# Substitutions in a minibinder against invasion associated locus B

The target was invasion associated locus B from Hyphomicrobiales, possibly a single domain of it.

Target sequence: MKTLLASAAAAFLVLQPWAANAQTGTVKSQHGAWAVVCDQPAGAAGEQCALLQNVVAEDRPEVGLSVLALKTADGKAQILRVLAPLGILLPNGLGLYVDGKDIGRAQFVRCFEDGCYAEVILDETLRQTLSSGKAATFIVFQTPEEGIGIPVELNGFAEGFAALP

Starting minibinder: MSLRAGQLPEGMTVRELAADYLRALEEEYPRDDPRYRRYHDSFIRSAPYVTSEIDLLAVVSQFYLRYLRARQ

Modelled complex:
Amino acid sequence: MKTLLASAAAAFLVLQPWAANAQTGTVKSQHGAWAVVCDQPAGAAGEQCALLQNVVAEDRPEVGLSVLALKTADGKAQILRVLAPLGILLPNGLGLYVDGKDIGRAQFVRCFEDGCYAEVILDETLRQTLSSGKAATFIVFQTPEEGIGIPVELNGFAEGFAALP
Amino acid sequence: MSLRAGQLPEGMTVRELAADYLRALEEEYPRDDPRYRRYHDSFIRSAPYVTSEIDLLAVVSQFYLRYLRARQ
Repeated sequence: MKTLLASAAAAFLVLQPWAANAQTGTVKSQHGAWAVVCDQPAGAAGEQCALLQNVVAEDRPEVGLSVLALKTADGKAQILRVLAPLGILLPNGLGLYVDGKDIGRAQFVRCFEDGCYAEVILDETLRQTLSSGKAATFIVFQTPEEGIGIPVELNGFAEGFAALP
Repeated sequence: MSLRAGQLPEGMTVRELAADYLRALEEEYPRDDPRYRRYHDSFIRSAPYVTSEIDLLAVVSQFYLRYLRARQ
């Protein structure tokens, strides 16, 4: 019986690399309204992923948000990052309501040509609120008198965030 | 590929999404149209400031979504 050489060759072939994950910025999966997006920067030890939803205001399609939820590389924190358009009123911050309840505000930390970024720690309370809620609304201000509500769907947030490595 | 419902198809790369967006602009507007210059130039100016491919994918998809919704 001469089966040992065939077994070794078969085991070696099972270790074939998966080239699909070698590309930069890629959508890995969709969970309801949320996408898992990943990259692996040159020199990075492993793949990095985030949960993403892009939304626009209902009657102002030029006013949009990119909402990202991610885990830090050291595994010590979870971050909610929101990119808002240039031209917003910075001191009022970014408001959040979930199912009609005022969750609070985040401060904008910096602006670039692509917009202004707000970040908060996605602590267990906030994560549970986003995971169990039905609808969220972010509020940005273009004037002191008027906030613009941008609706965000929470369908798929819990499943998508749990799928992050 | 369509982002009109806010969906991002599995397997889409940032390169593909950016190419689709820029192609859509070229198909809709002449290069001397102020809307082409506004959409195109704002995107081109924004991209160098985005340091990760994940953030870049978010930015590209946001530009594309705003463009698609503005046409309705």

All structures and binding outcomes here were predicted by computation, and none was measured.

## Mutant 1

The combination p.Glu53Asp/p.Leu57Phe/p.Phe63Tyr was predicted to be tolerated, ranking level with the starting design, which remained the parent. In the binder's third helix, Phe57 covered the same target patch as leucine, Gly25 to Val27 plus Val37. Asp53 added hydrogen bonds to target Thr24 and Gly25 but brought its negative charge near target Asp39, perhaps cancelling the benefit. Tyr63 only grazed the target.

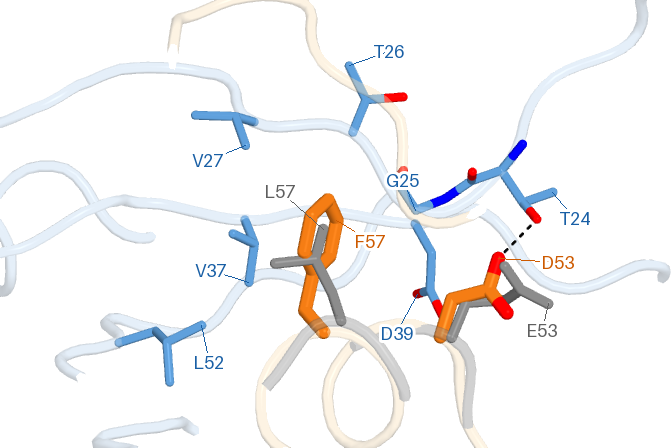
The substitutions p.Glu53Asp/p.Leu57Phe near target Thr24, Val27, Val37 and Asp39, with old side chains gray, new ones orange and target residues blue. Throughout, dashed lines are the polar contacts of just the one model drawn; the description keeps to bonds found in a majority of the models.

## Mutant 2

With p.Leu3Tyr/p.Leu8Pro/p.Tyr49Arg came a predicted gain, and this mutant became the parent. Leu3 had made no steady contact, whereas Tyr3 lay against target Val55, Ala57, Ile150 and Pro151 and hydrogen-bonded to the Gly149 backbone. Its binder neighbours Ser2 and Arg4 gained backbone bonds to target Glu58 and Val56, suggesting that the ring anchored a new strand pairing. Pro8 exchanged target Ala35 for Leu52, and Arg49 kept target Phe112 but lost Glu113. Individual contributions were not separated.

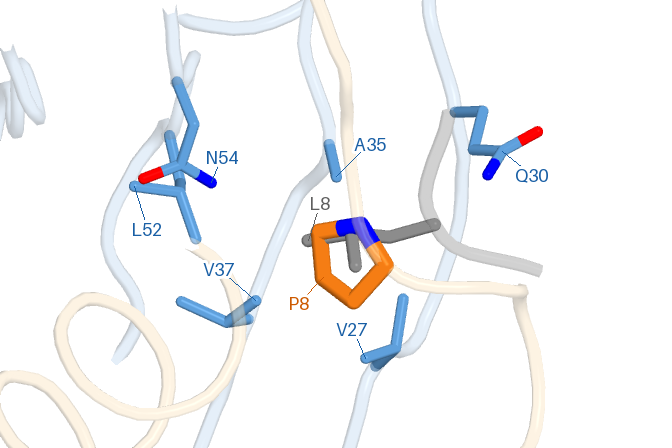
The p.Leu8Pro site beside target Val27, Gln30, Ala35 and Leu52.

## Mutant 3

The p.Ser2Arg/p.Asp55Phe/p.Val59Asn mutant ranked far worse than the parent. In the third helix, Phe55 reached target Leu68 and Tyr117 but gave up aspartate's salt bridge to target Arg81, a plausible cost. Polar Asn59 left target Asp114 for Trp18, while Arg2 preserved serine's contacts.

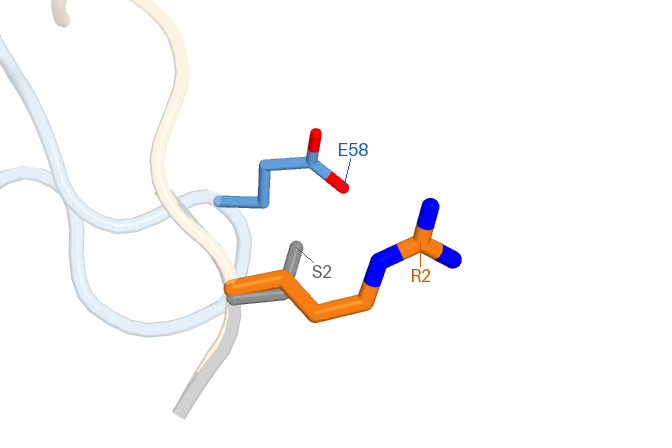
The p.Ser2Arg site next to target Glu58.

## Mutant 4

The set p.Thr13Tyr/p.Val14Tyr/p.Ile54Asn was predicted to be severely damaging, and no reliable complex emerged. In the parent, Ile54 had rested on target Val37, Cys38, Asp39 and Leu68, a largely nonpolar surface that asparagine would probably suit poorly. The tyrosines might also have disturbed the start of the first helix, where Val14 had bonded to the target Gly25 backbone.

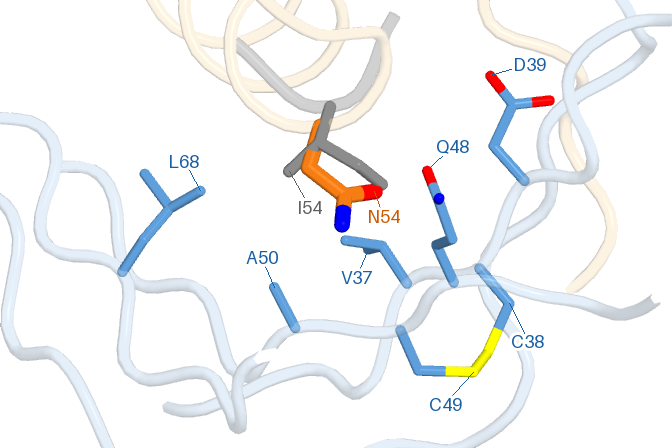
The p.Ile54Asn site with target Val37, Cys38, Asp39 and Leu68.

## Mutant 5

A large predicted loss followed p.Arg4Gln/p.Glu10Asp/p.Val50Ala. Neutral Gln4 kept the strand's backbone bond but lost the salt bridge to target Glu58. The shorter Asp10 shifted from target Lys28 toward Gln30, and Ala50 dropped a marginal contact. Weaker charge complementarity may have contributed, though no substitution was tested alone.

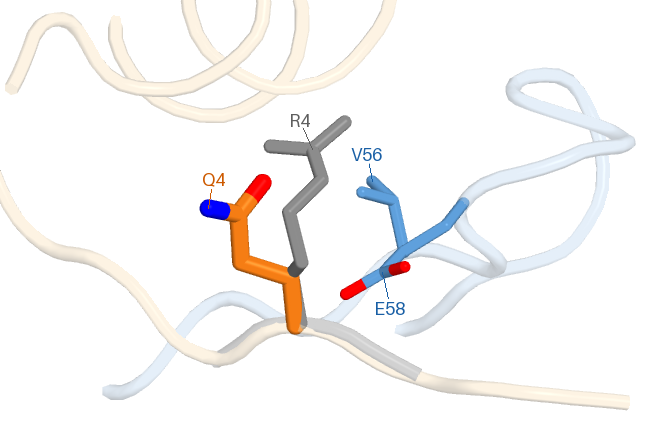
The p.Arg4Gln site beside target Val56 and Glu58.

## Mutant 6

The substitutions p.Ala5Val/p.Ser42Arg/p.Val59Leu were predicted to be advantageous and were carried forward in a new parent. Val5, with a branched side chain well suited to a strand, extended alanine's contact with target Gln53 to Val55 and Glu153. In the second helix, Ser42 had hardly reached target Glu113, but the longer Arg42 lay against it and hydrogen-bonded to its backbone. Leu59 stayed on target Asp114. Fuller coverage at either end of the interface could explain the shared gain.

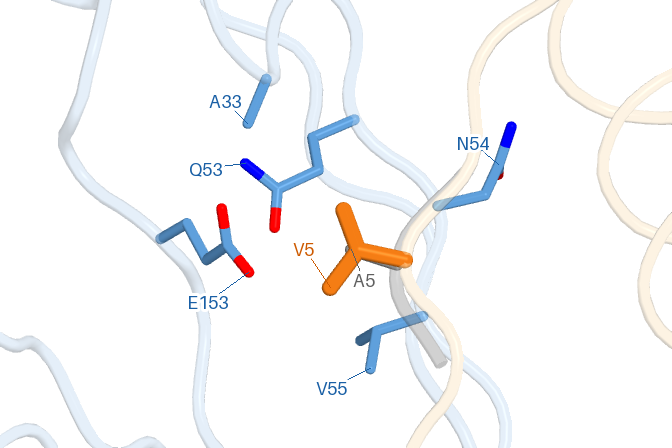
The p.Ala5Val site among target Gln53, Val55 and Glu153.

## Mutant 7

On its own, p.Pro9Asp was predicted to be tolerated, and the parent was retained. Both residues in this binder loop merely brushed target Val27 and Gln30, so the proline ring appeared dispensable.

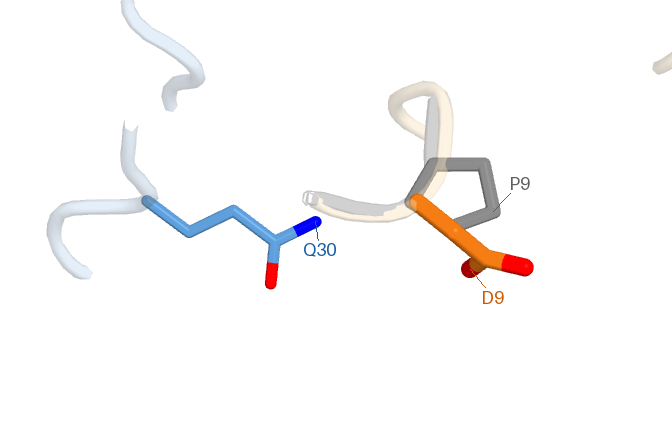
The p.Pro9Asp site near target Gln30.

## Mutant 8

By the model, p.Arg69Lys was about as likely to bind as the parent, which stayed in place. Near the end of the third helix, lysine lost arginine's packing against target Glu58 but kept the hydrogen bond to its backbone. Either long, basic side chain apparently sufficed.

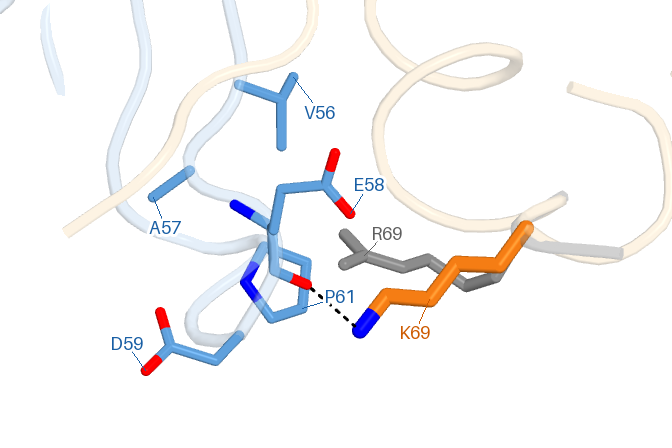
The p.Arg69Lys site beside target Glu58 and Pro61.

## Mutant 9

The p.Ser2Thr/p.Gln7Phe/p.Ile54Met mutant ranked worse. Phe7 kept glutamine's packing but, lacking a polar group, could not hydrogen-bond to the target Gly32 backbone. Binder Pro8 and Met12 also lost backbone bonds to target Gln30 and Val27, suggesting a loosened loop. Met54 traded target Cys38 and Gln48 for Ala50 and an Asp39 hydrogen bond, while Thr2 changed little.

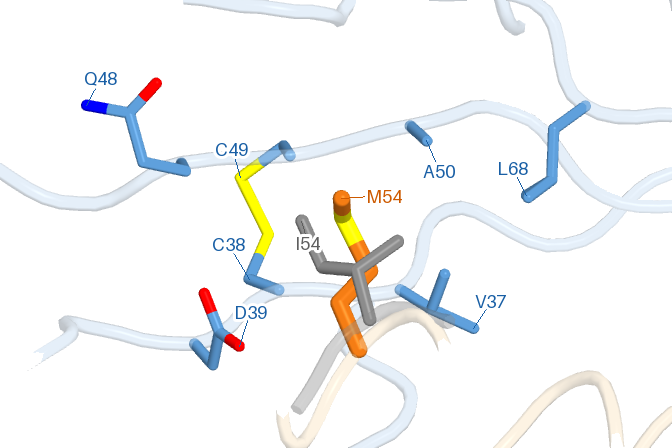
The p.Ile54Met site with target Val37 to Asp39 and Gln48 to Ala50.

## Mutant 10

The single substitution p.Pro9Phe produced a large predicted loss. Phe9 scarcely met the target, yet nearby binder Gln7 lost its bond to target Gly32 and its contacts with Ala33 and Ala35. Since aspartate had been tolerated here, the likely problem was a bulky, hydrophobic ring unsettling the loop.

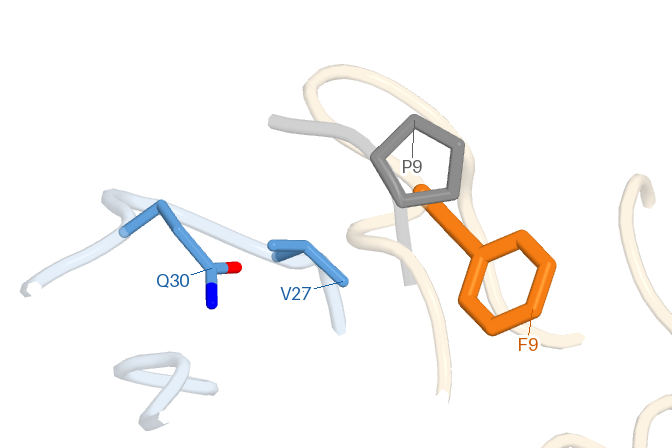
The p.Pro9Phe site near target Val27 and Gln30.

## Mutant 11

No clear change in predicted binding accompanied p.Arg4Lys/p.Leu57Met/p.Leu65Phe, so the parent was kept. Lys4 preserved the strand pairing and a positive charge beside target Glu58. Met57 still covered target Thr26, Val27 and Val37, consistent with a site accepting several hydrophobic shapes. Phe65 retained target Val56 but left Asn54 and Val55.

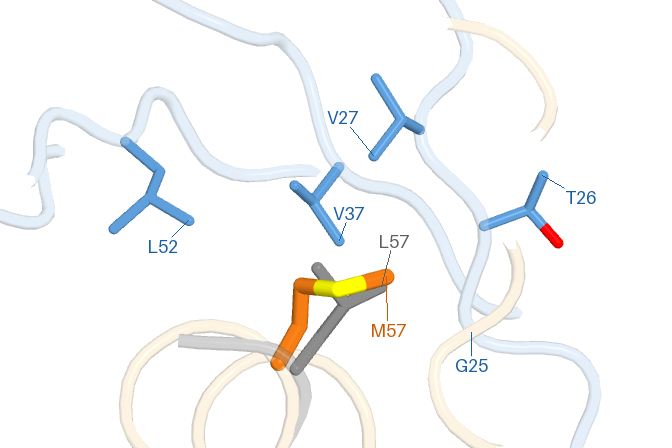
The p.Leu57Met site against target Thr26, Val27 and Val37.

## Mutant 12

The p.Tyr3Leu/p.Pro9Ile/p.Leu65Ile mutant was much less likely to bind, by the model, and yielded no trustworthy arrangement. Leucine removed the ring and hydroxyl that had engaged target Val55 to Ala57 and Gly149 to Pro151. Ile9 put another bulky hydrophobe in the loop, and Ile65 introduced branching near the backbone, which helices favor less. Any of these could have contributed.

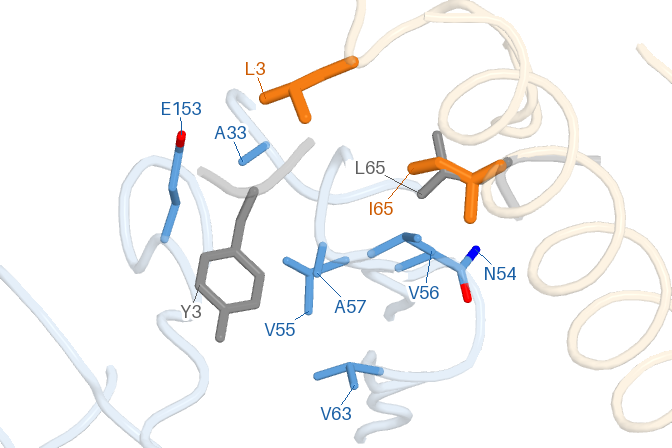
The substitutions p.Tyr3Leu/p.Leu65Ile, overlaid on the parent's pose, near target Asn54 to Ala57.

## Mutant 13

For p.Met1Leu/p.Met12His/p.Arg66Tyr, the predicted loss was large. Leu1 lost target Ala57, but His12 kept the backbone bond to target Val27, and Tyr66 extended arginine's contact with target Pro61 to Val56 and Glu62. These contacts did not explain so large a drop.

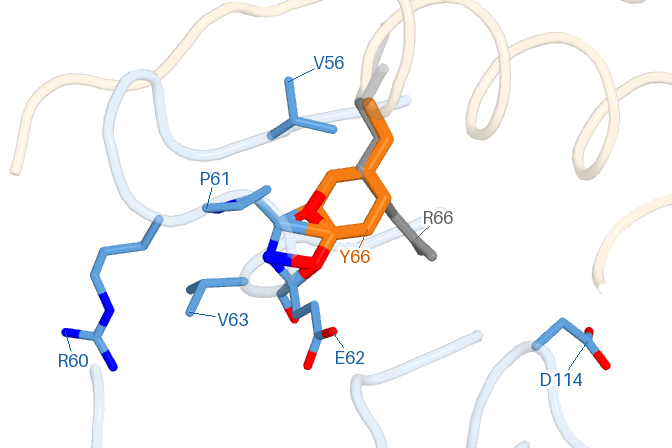
The p.Arg66Tyr site near target Val56, Pro61 and Glu62.

## Mutant 14

Together, p.Gly6Leu/p.Gln7Phe/p.Arg42Ser were predicted to be strongly damaging. Leu6 kept the strand's backbone bond to target Asn54, although its added bulk may have been awkward. Phe7 again lacked the bond to target Gly32 and now also lost Trp34 and Ala35. Ser42 hydrogen-bonded to target Glu113 without arginine's packing or charge. The responsible substitution could not be singled out.

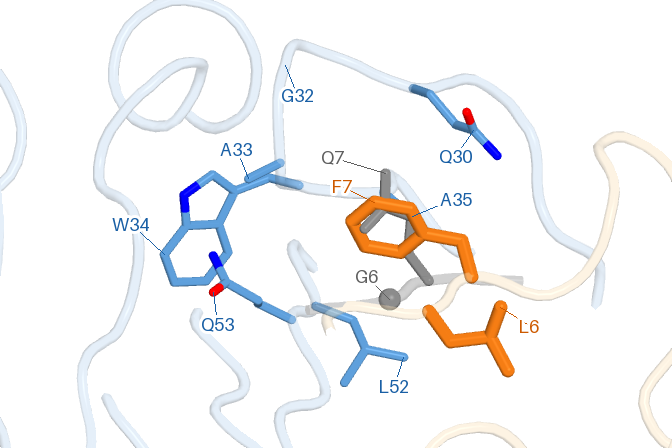
The substitutions p.Gly6Leu/p.Gln7Phe near target Gln30, Gly32 to Ala35, Leu52 and Gln53.

## Mutant 15

The p.Arg42Phe/p.Glu53Ala/p.Leu57Lys mutant ranked far worse, with no dependable binding mode. Lys57 would have put a charge against target Val27 and Val37, where leucine, phenylalanine and methionine had all fitted. Neither Phe42 nor Ala53 could supply the former side-chain hydrogen bonds, to the backbones of target Glu113 and Gly25 respectively, which may have compounded the problem.

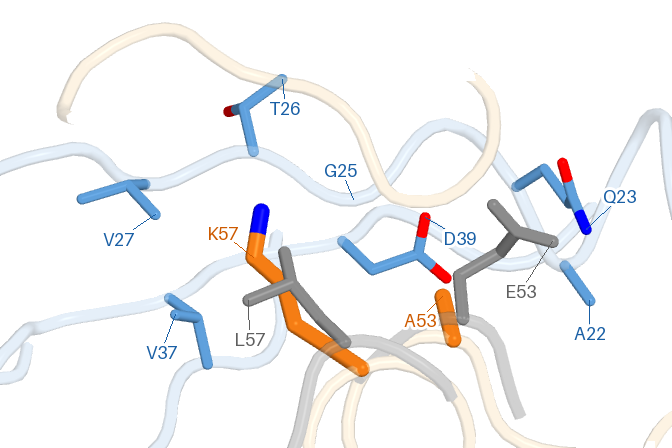
The substitutions p.Glu53Ala/p.Leu57Lys near target Gly25, Val27, Val37 and Asp39.

## Mutant 16

Combining p.Glu10Gln/p.Ile54Phe/p.Phe63Tyr gave a large predicted loss. Phe54 added target Ala50 and Leu68 to isoleucine's contacts, but binder Leu57 and Ala58 lost target Thr26 and Leu68 respectively, as though the ring had displaced the helix. Gln10 shifted toward target Val27 and removed a negative charge beside target Lys28. Tyr63, peripheral and tolerated in mutant 1, seemed the least likely cause.

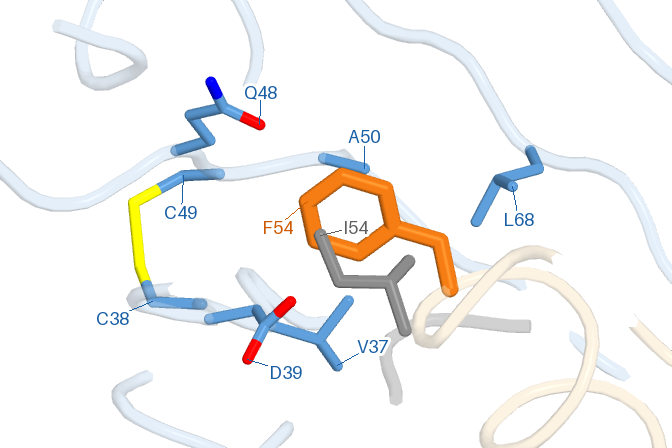
The p.Ile54Phe site among target Val37, Cys38, Ala50 and Leu68.

## Mutant 17

The reversion p.Arg49Tyr was predicted to be advantageous and became the parent. Tyr49 gave up a salt bridge to target Asp114, kept its contact with Phe112 and gained a backbone hydrogen bond to Arg110. Binder Arg42 took over the salt bridge, while Arg45 and Ser46 settled against target Glu113 and Phe112. Tyrosine thus seemed to seat the second helix better, suggesting that mutant 2 had owed its gain to Tyr3, Pro8 or both.

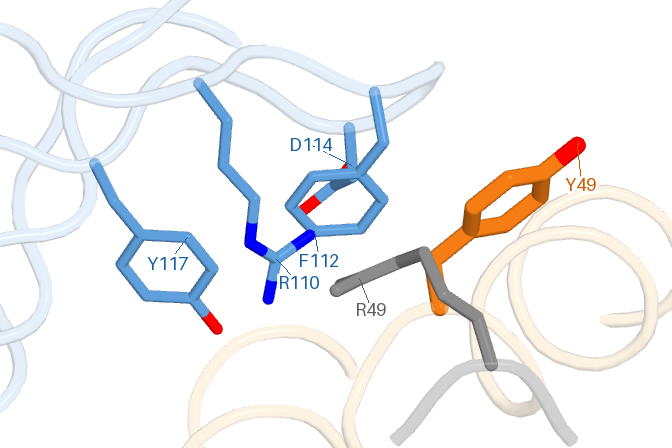
The p.Arg49Tyr site beside target Arg110, Phe112 and Asp114.

## The resulting design

Mutant 17 was the best overall, ranking far better than the start, with a confidently predicted interface. It carried p.Leu3Tyr/p.Ala5Val/p.Leu8Pro/p.Ser42Arg/p.Val59Leu.

Final sequence: MSYRVGQPPEGMTVRELAADYLRALEEEYPRDDPRYRRYHDRFIRSAPYVTSEIDLLALVSQFYLRYLRARQ

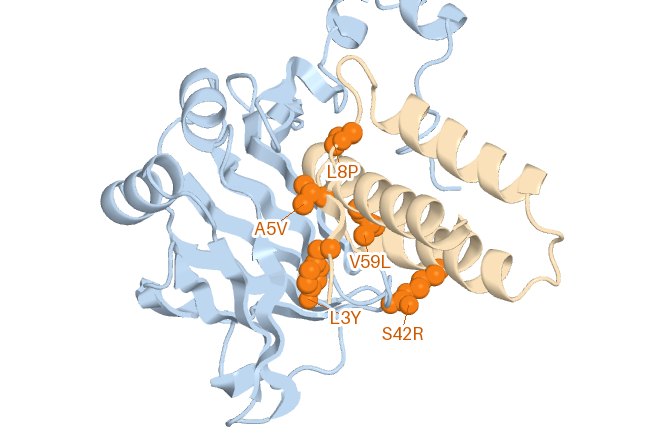
The final complex, with the target pale blue, the binder pale orange and side chains differing from the start as orange spheres.

## What the predictions favored

The predictions favored an N-terminal binder strand paired with target Asn54 to Glu58, bearing Tyr3 against target Ile150 and Pro151, a basic residue at position 4, and Val5. In the following loop, they favored hydrogen-bonding Gln7, Pro8, and proline or aspartate at position 9.

On the third helix, the preferred pattern was isoleucine at position 54 and leucine, methionine or phenylalanine at 57, covering the surface around target Val27 and Val37. Acidic residues at 53 and 55 flanked Ile54, with Asp55 facing target Arg81. On the second helix, Arg42 suited acidic target Glu113 and Asp114, and Tyr49 suited target Phe112.

The clearest predicted choices to avoid were phenylalanine at position 9 and arginine in place of Tyr49. Evidence from combined substitutions also argued, less firmly, against replacing Ile54, placing a charge at 57, or removing the polar groups of Gln7 and Asp55.